# Side-chain changes in a minibinder against NusB

An aspartate projects from a helix of the Periweissella transcription antitermination protein NusB, and the starting design, a 67-residue minibinder, hydrogen-bonds to it through the backbone at the start of its own fourth helix. Around it lie an asparagine, several aliphatic side chains and some basic ones. All structures and outcomes here are computed, and none has been measured.

Target: MTMTRHQTREKAFQTLFALAGNPEADMASLYDDVMEDVAPDNAEDEKASLPDYLITLVNGVLEYKAELEVMISQHLADGWTFARLAKADRVILEIAFFELNYGDAANTPAKVVVDEALNLAKTFSDESSRKFINAVLDKALHENIAE

Starting binder: SNEDYSKYFTDEDLIDLAEKNRDDFPEHYELYRKTGDAEEVAKALEKEGFYLWAAAFRKMAEKEKNQ

Backbone model:
Amino acid sequence: MTMTRHQTREKAFQTLFALAGNPEADMASLYDDVMEDVAPDNAEDEKASLPDYLITLVNGVLEYKAELEVMISQHLADGWTFARLAKADRVILEIAFFELNYGDAANTPAKVVVDEALNLAKTFSDESSRKFINAVLDKALHENIAE
Amino acid sequence: SNEDYSKYFTDEDLIDLAEKNRDDFPEHYELYRKTGDAEEVAKALEKEGFYLWAAAFRKMAEKEKNQ
């Protein structure tokens, strides 16, 4: 209940990463696993409640998955395809592009999206992946400015 | 070209991005350390396709000069 939006993005990453490796996973069980280390708000509750924004991110990425893959593919370096991306990098970019293209700009400005994507990359990926994610996001933002 | 990111980022946002992520661009920071030429480094970043990071680097370097 008191999770920050950064912590919520980490949980969204973990959920989507698990789904990428096991697409037939039961969603209720998966949320239970991802939320296992989060204390309930009230002592009488058995489980922490799912933050609304966690559900929004996970469902949004899944709903727009095909569109997000097209958008990401359009901003990859020459010679790269979506299929060549590491699973962690795919999920990070899917979350970032969802927030950039379908998020509420007043509440999730581009600065926040970039910061959080790079924070996820620092936590769940490696140095070369961070530089790669940087390049993809830079190109996406640059094309919007150059309009 | 030198793009204007003020639509999305304040100067402090850009400085923060550069400082927090310096480890992703070690060769560029080493070039800056050796030459003291921020614009040469920013142009190198732009040539590699890192326009946001070039803008961030310029703002960080401007801050250092004004101290």
């Amino acid at each position: 209940m008191t999770m920050t939006r950064h912590q919520t993005r980490e949980k969204a990453f973990q959920t989507l990463f698990a789904l990428a490796g096991n697409p037939e996973a039961d969603m209720a069980s998966l949320y239970d696993d991802v939320m296992e280390d989060v204390a309930p708000d009230n002592a009488e509750d058995e489980k922490a409640s799912l933050p609304d924004y966690l559900i929004t991110l996970v469902n949004g990425v899944l709903e727009y998955k095909a569109e997000l893959e097209v958008m990401i593919s359009q901003h990859l370096a020459d010679g790269w395809t979506f299929a060549r991306l590491a699973k962690a990098d795919r999920v990070i970019l899917e979350i970032a592009f969802f927030e950039l293209n379908y998020g509420d700009a007043a509440n999730t400005p581009a600065k926040v999206v970039v910061d959080e994507a790079l924070n996820l990359a620092k936590t769940f990926s490696d140095e070369s992946s961070r530089k790669f994610i940087n390049a993809v996001l830079d190109k996406a933002l640059h094309e919007n400015i150059a309009e | 070209s030198n793009e204007d990111y003020s639509k999305y980022f304040t100067d402090e946002d850009l400085i923060d991005l550069a400082e927090k992520n310096r480890d992703d661009f070690p060769e560029h920071y080493e070039l800056y350390r050796k030459t003291g030429d921020a614009e040469e480094v920013a142009k190198a970043l732009e040539k590699e396709g890192f326009y946001l990071w070039a803008a961030a680097f310029r703002k960080m370097a401007e801050k250092e000069k004004n101290q």

1. Tyr5Phe removes a hydroxyl in the binder's N-terminal loop, where the tyrosine rests on target Ile145. The calculation favors the change, and this design becomes the parent, the best so far, on which the next trial builds. Phe5 lies against target Leu141, His142 and Ile145, a largely nonpolar patch that probably suits the plainer ring.

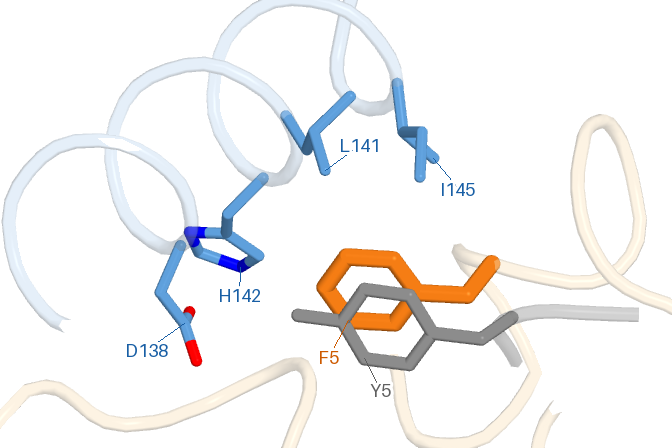
Tyr5Phe, with the old side chain gray, the new one orange, and target Asp138, Leu141, His142 and Ile145 blue. Throughout, dashed lines are the polar contacts of just the one model drawn; the text follows the consensus of the predictions, so the two can differ.

2. Leu52Tyr enlarges a residue of binder helix 4 that touches that aspartate, Asp138, and bonds to it through the backbone. It comes out behind in the prediction and is dropped. The tyrosine reaches target Val114 and Leu141 and hydrogen-bonds to Asn134, but binder Asp24 loses its bond to Asn134 and binder Phe9 leaves target Ala110. Fitting the ring may cost more than it gains.

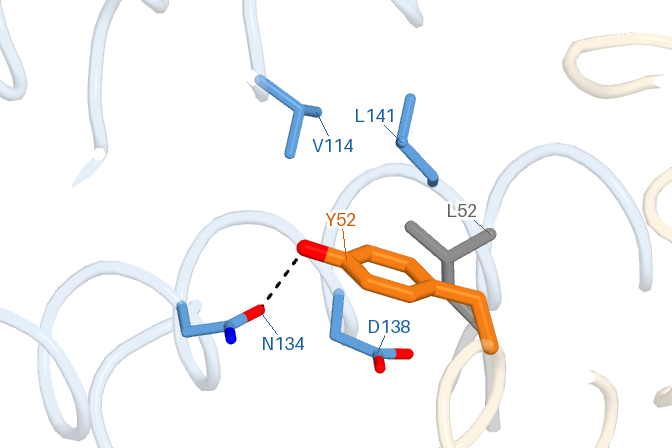
Leu52Tyr beside target Val114, Asn134, Asp138 and Leu141.

3. Trp53Met replaces the next residue, which lies against target Leu118, Asn134 and Asp138 and hydrogen-bonds to Asn134. Predicted affinity is higher, and the change is kept. Met53 retains only the packing against Asn134 and the backbone bond to Asp138, while binder Asp13 gains a salt bridge to target Lys111. A slimmer, flexible side chain may let the binder settle better.

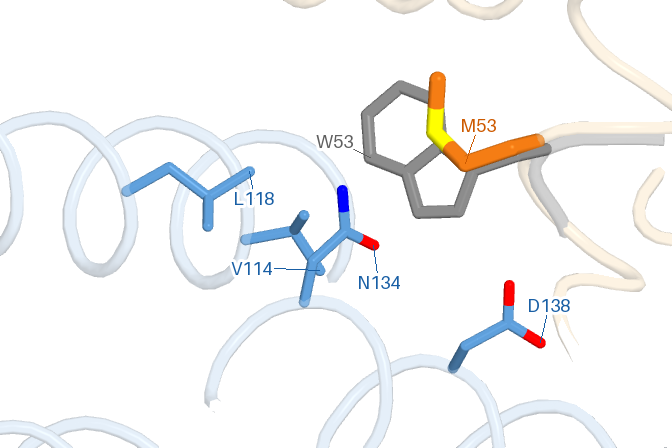
Trp53Met with target Val114, Leu118, Asn134 and Asp138.

4. Asp24Tyr alters a helix 1 residue that forms a salt bridge with target Arg130 and a backbone hydrogen bond to Lys131. The calculation strongly disfavors it. The binder can no longer be placed reliably, so new contacts cannot be read, but losing the charge pair is a plausible cause.

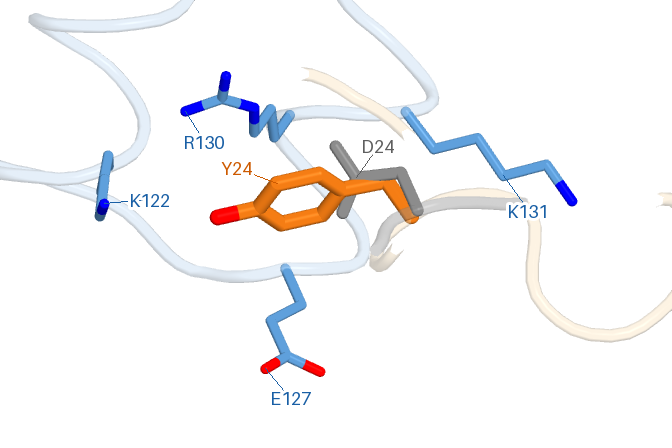
Asp24Tyr near target Glu127, Arg130 and Lys131.

5. Phe25Thr shrinks a binder loop residue that leans on target Lys131. This is a far poorer predicted binder, with no dependable bound arrangement. The ring probably covers the lysine's aliphatic stem in a way threonine cannot.

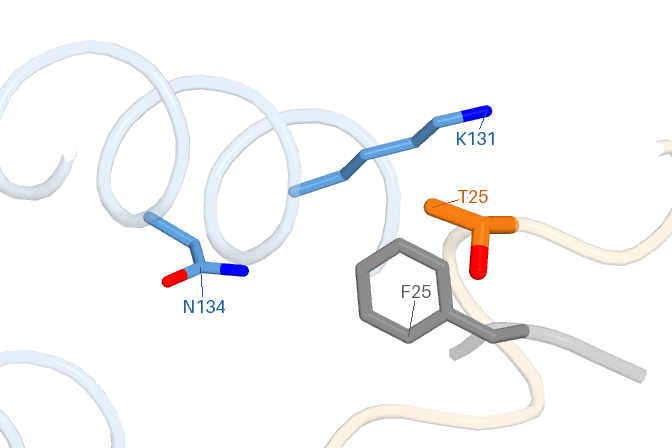
Phe25Thr with target Lys131 and Asn134.

6. Leu52Tyr is tried again, now beside Met53, with the leucine still contacting only target Asp138. It comes out far ahead in the prediction and joins the parent. Tyr52 fits against target Val114, Asn134, Leu137, Asp138 and Leu141, keeps its backbone bond, and hydrogen-bonds to both side chain and backbone of Asn134. Only position 53 differs from trial 2, so the tryptophan probably kept the tyrosine from seating fully.

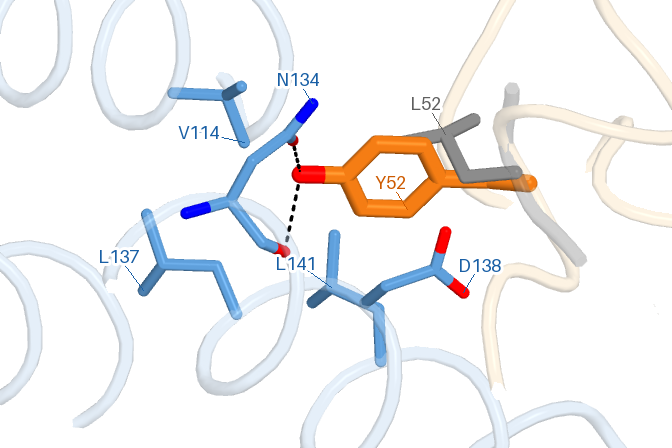
Leu52Tyr among target Val114, Asn134, Leu137, Asp138 and Leu141.

7. Asp4Phe puts a ring in the N-terminal loop, where the aspartate only grazes target Ile145. Predicted affinity is much lower, and the binder's placement becomes uncertain. So slight a contact does not explain the loss.

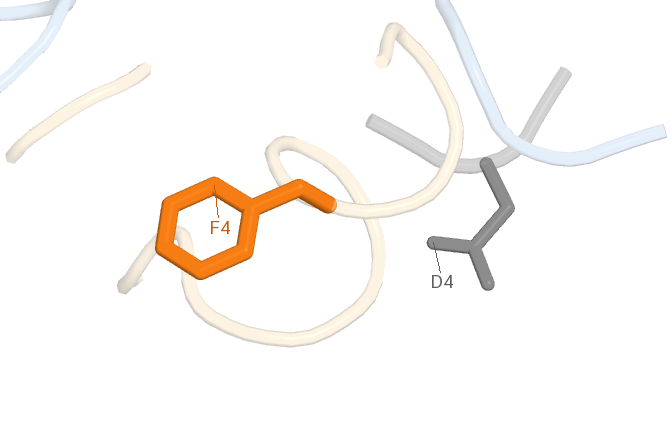
Asp4Phe laid onto the parent's pose, with no target residue close enough to draw.

8. Met53Tyr puts an aromatic where methionine touches target Asn134 and bonds through its backbone to Asp138. It falls far behind the parent in the prediction. Tyr53 hydrogen-bonds to Asn134, but the backbone bond disappears and binder Tyr52 loses target Leu137. Bulky rings at both 52 and 53 seem to compete.

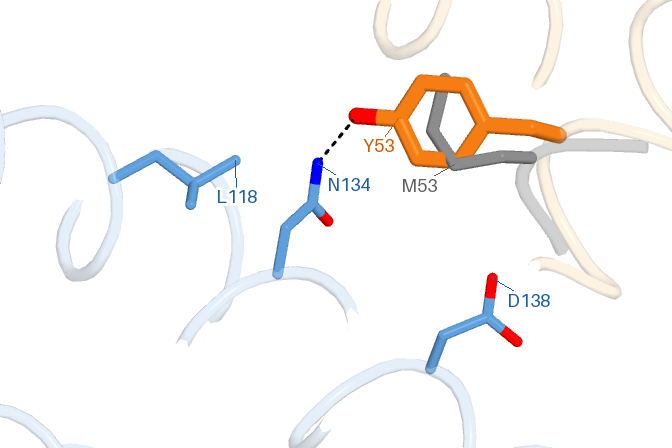
Met53Tyr beside target Leu118, Asn134 and Asp138.

9. Glu40Lys reverses a charge on binder helix 3, at a position with no consistent target contact. Predicted affinity is essentially unchanged, and the parent keeps Glu40. The lysine also finds no lasting partner, presumably because it lies outside the interface.

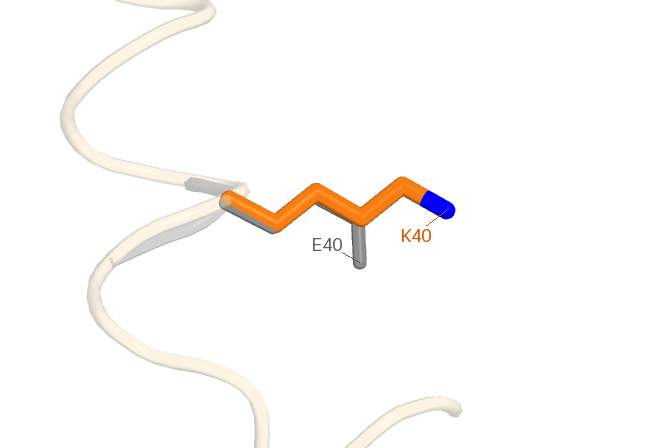
Glu40Lys, with no target residue near enough to show.

10. Asp13Trp replaces a helix 1 acid that sits against target Lys111. The calculation disfavors it heavily. The tryptophan keeps that contact, reaches target Val114 and hydrogen-bonds to Asp115, but binder Phe5 and Tyr8 both lose target Leu141. Its bulk may displace the N-terminal loop.

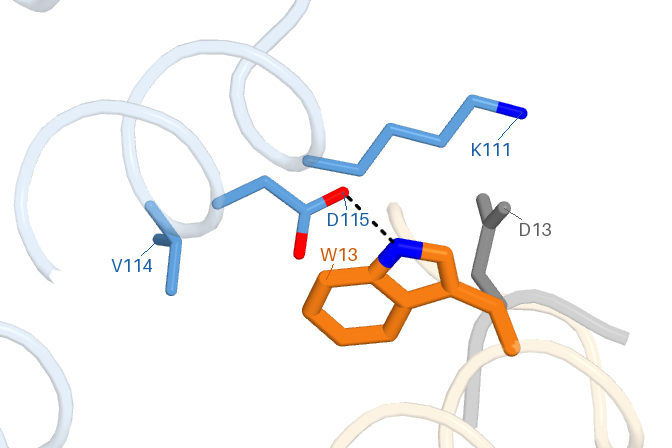
Asp13Trp with target Lys111, Val114 and Asp115.

11. Asp16Tyr, a turn further along, removes an acid that pairs with target Lys111 but lies near the like-charged Asp115. The result is a poorer predicted binder. Tyr16 touches and hydrogen-bonds to Asp115, while both it and binder Leu17 are out of contact with Lys111. The hold on that lysine apparently matters more than relieving the repulsion.

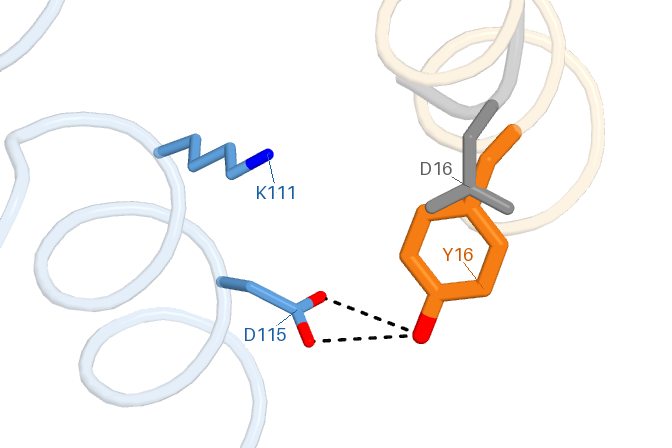
Asp16Tyr beside target Lys111 and Asp115.

12. Asp4Ser puts a small, neutral residue where the aspartate brushes target Ile145. It comes out far behind in the prediction. Serine makes the same marginal contact, while binder Glu3 stops packing against target His142, and binder Asp16 against target Lys111. Bulk alone therefore cannot explain this position, and the aspartate's charge or its influence on loop shape may matter.

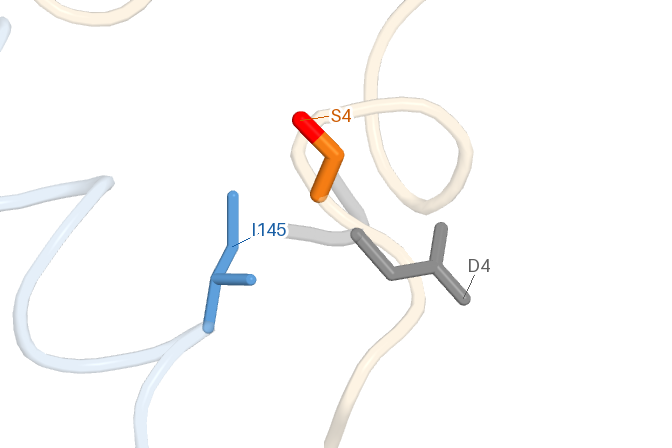
Asp4Ser near target Ile145.

13. Tyr52Ser removes the ring that lies among target Val114, Leu137 and Leu141 and bonds to Asn134. Predicted affinity drops sharply. Serine keeps the backbone bond to target Asp138 and adds one from its side chain, which apparently cannot replace the lost packing and Asn134 bonds.

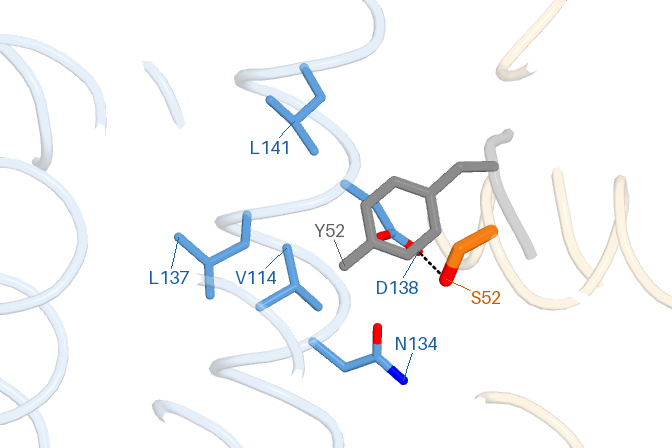
Tyr52Ser with target Val114, Asn134, Leu137, Asp138 and Leu141.

14. Glu3Tyr changes an N-terminal loop residue that hydrogen-bonds to target His142 and rests on it and Ile145. The change is strongly disfavored by the calculation. Tyrosine still touches both and reaches target Glu147, but the hydrogen bond is gone and binder Phe5 loses target Leu141. The glutamate probably helps hold the loop in register.

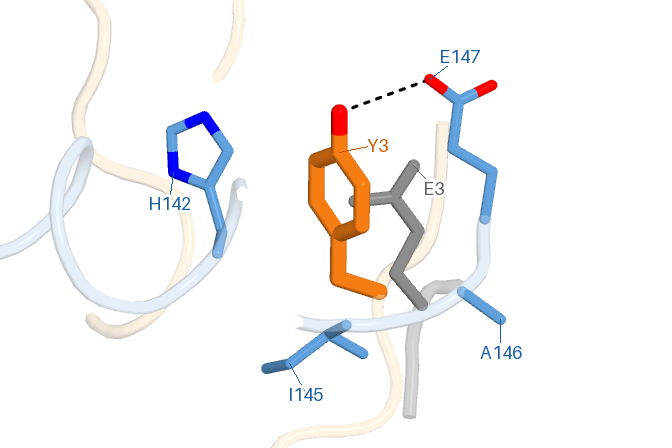
Glu3Tyr beside target His142, Ile145, Ala146 and Glu147.

15. Asp4Trp places the largest side chain where the aspartate skims target Ile145. It is a much poorer predicted binder, and no trustworthy complex emerges. As with phenylalanine and serine, loss of the aspartate itself seems the likeliest cause, though the contacts do not show why.

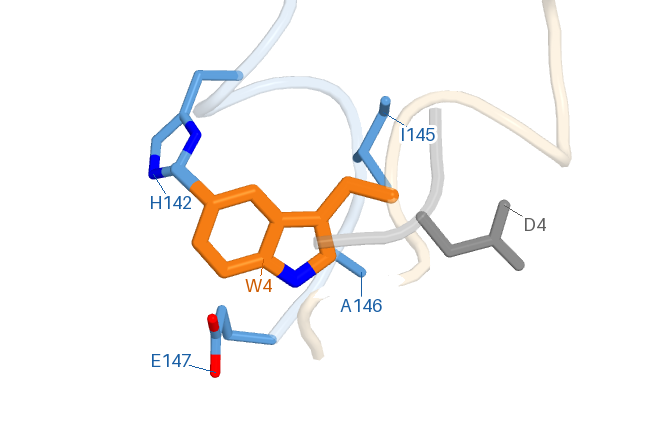
Asp4Trp with target His142, Ile145, Ala146 and Glu147.

16. Asp13Gln exchanges the acid lying against target Lys111 for a longer, neutral amide. Predicted affinity is far lower. Glutamine still touches the lysine, but binder Tyr52 loses target Leu137 and its bond to the Asn134 backbone, and binder Met53 leaves Asn134. Since tryptophan also fares badly here, a short acid beside Lys111 probably helps position the binder.

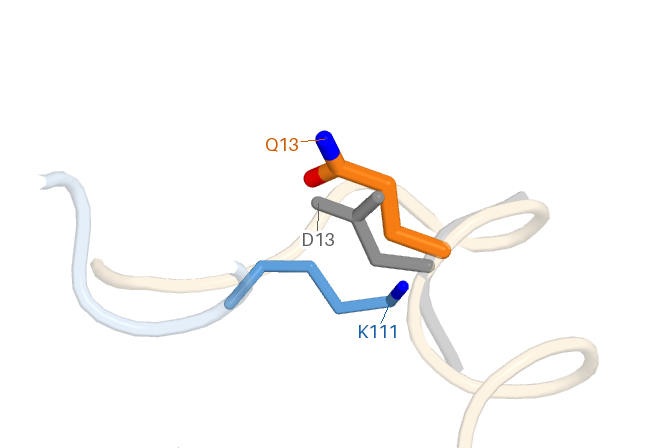
Asp13Gln beside target Lys111.

The best design is that of trial 6, Tyr5Phe/Leu52Tyr/Trp53Met. It is a far better predicted binder than the start, and its interface is modelled with confidence.

Final binder: SNEDFSKYFTDEDLIDLAEKNRDDFPEHYELYRKTGDAEEVAKALEKEGFYYMAAAFRKMAEKEKNQ

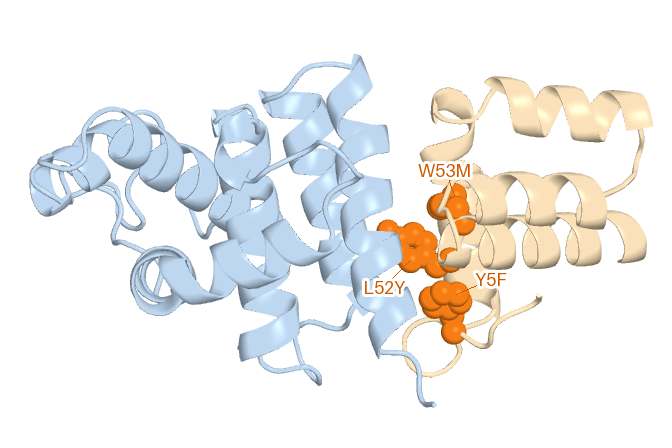
The final complex, target pale blue and binder pale orange, with the Tyr5Phe/Leu52Tyr/Trp53Met side chains as orange spheres.

The predictions favor a binder that presents the backbone of residues 51 to 53 to target Asp138. They favor tyrosine at 52, packed against target Val114, Leu137 and Leu141 and bonded to Asn134, provided its neighbor at 53 is slim and flexible like methionine. On one flank, they favor phenylalanine at binder position 5 over target Leu141 and Ile145, with Glu3 bonded to target His142 and Asp4 retained despite its slight contact. The target's basic residues are best met by short acids, binder Asp13 and Asp16 at Lys111 and binder Asp24 at Arg130, with the ring of binder Phe25 against Lys131.

The predictions argue against adjacent rings at 52 and 53, small polar residues at 25 or 52, and trading the interface acids for aromatics, even where the larger side chain touches more of the target.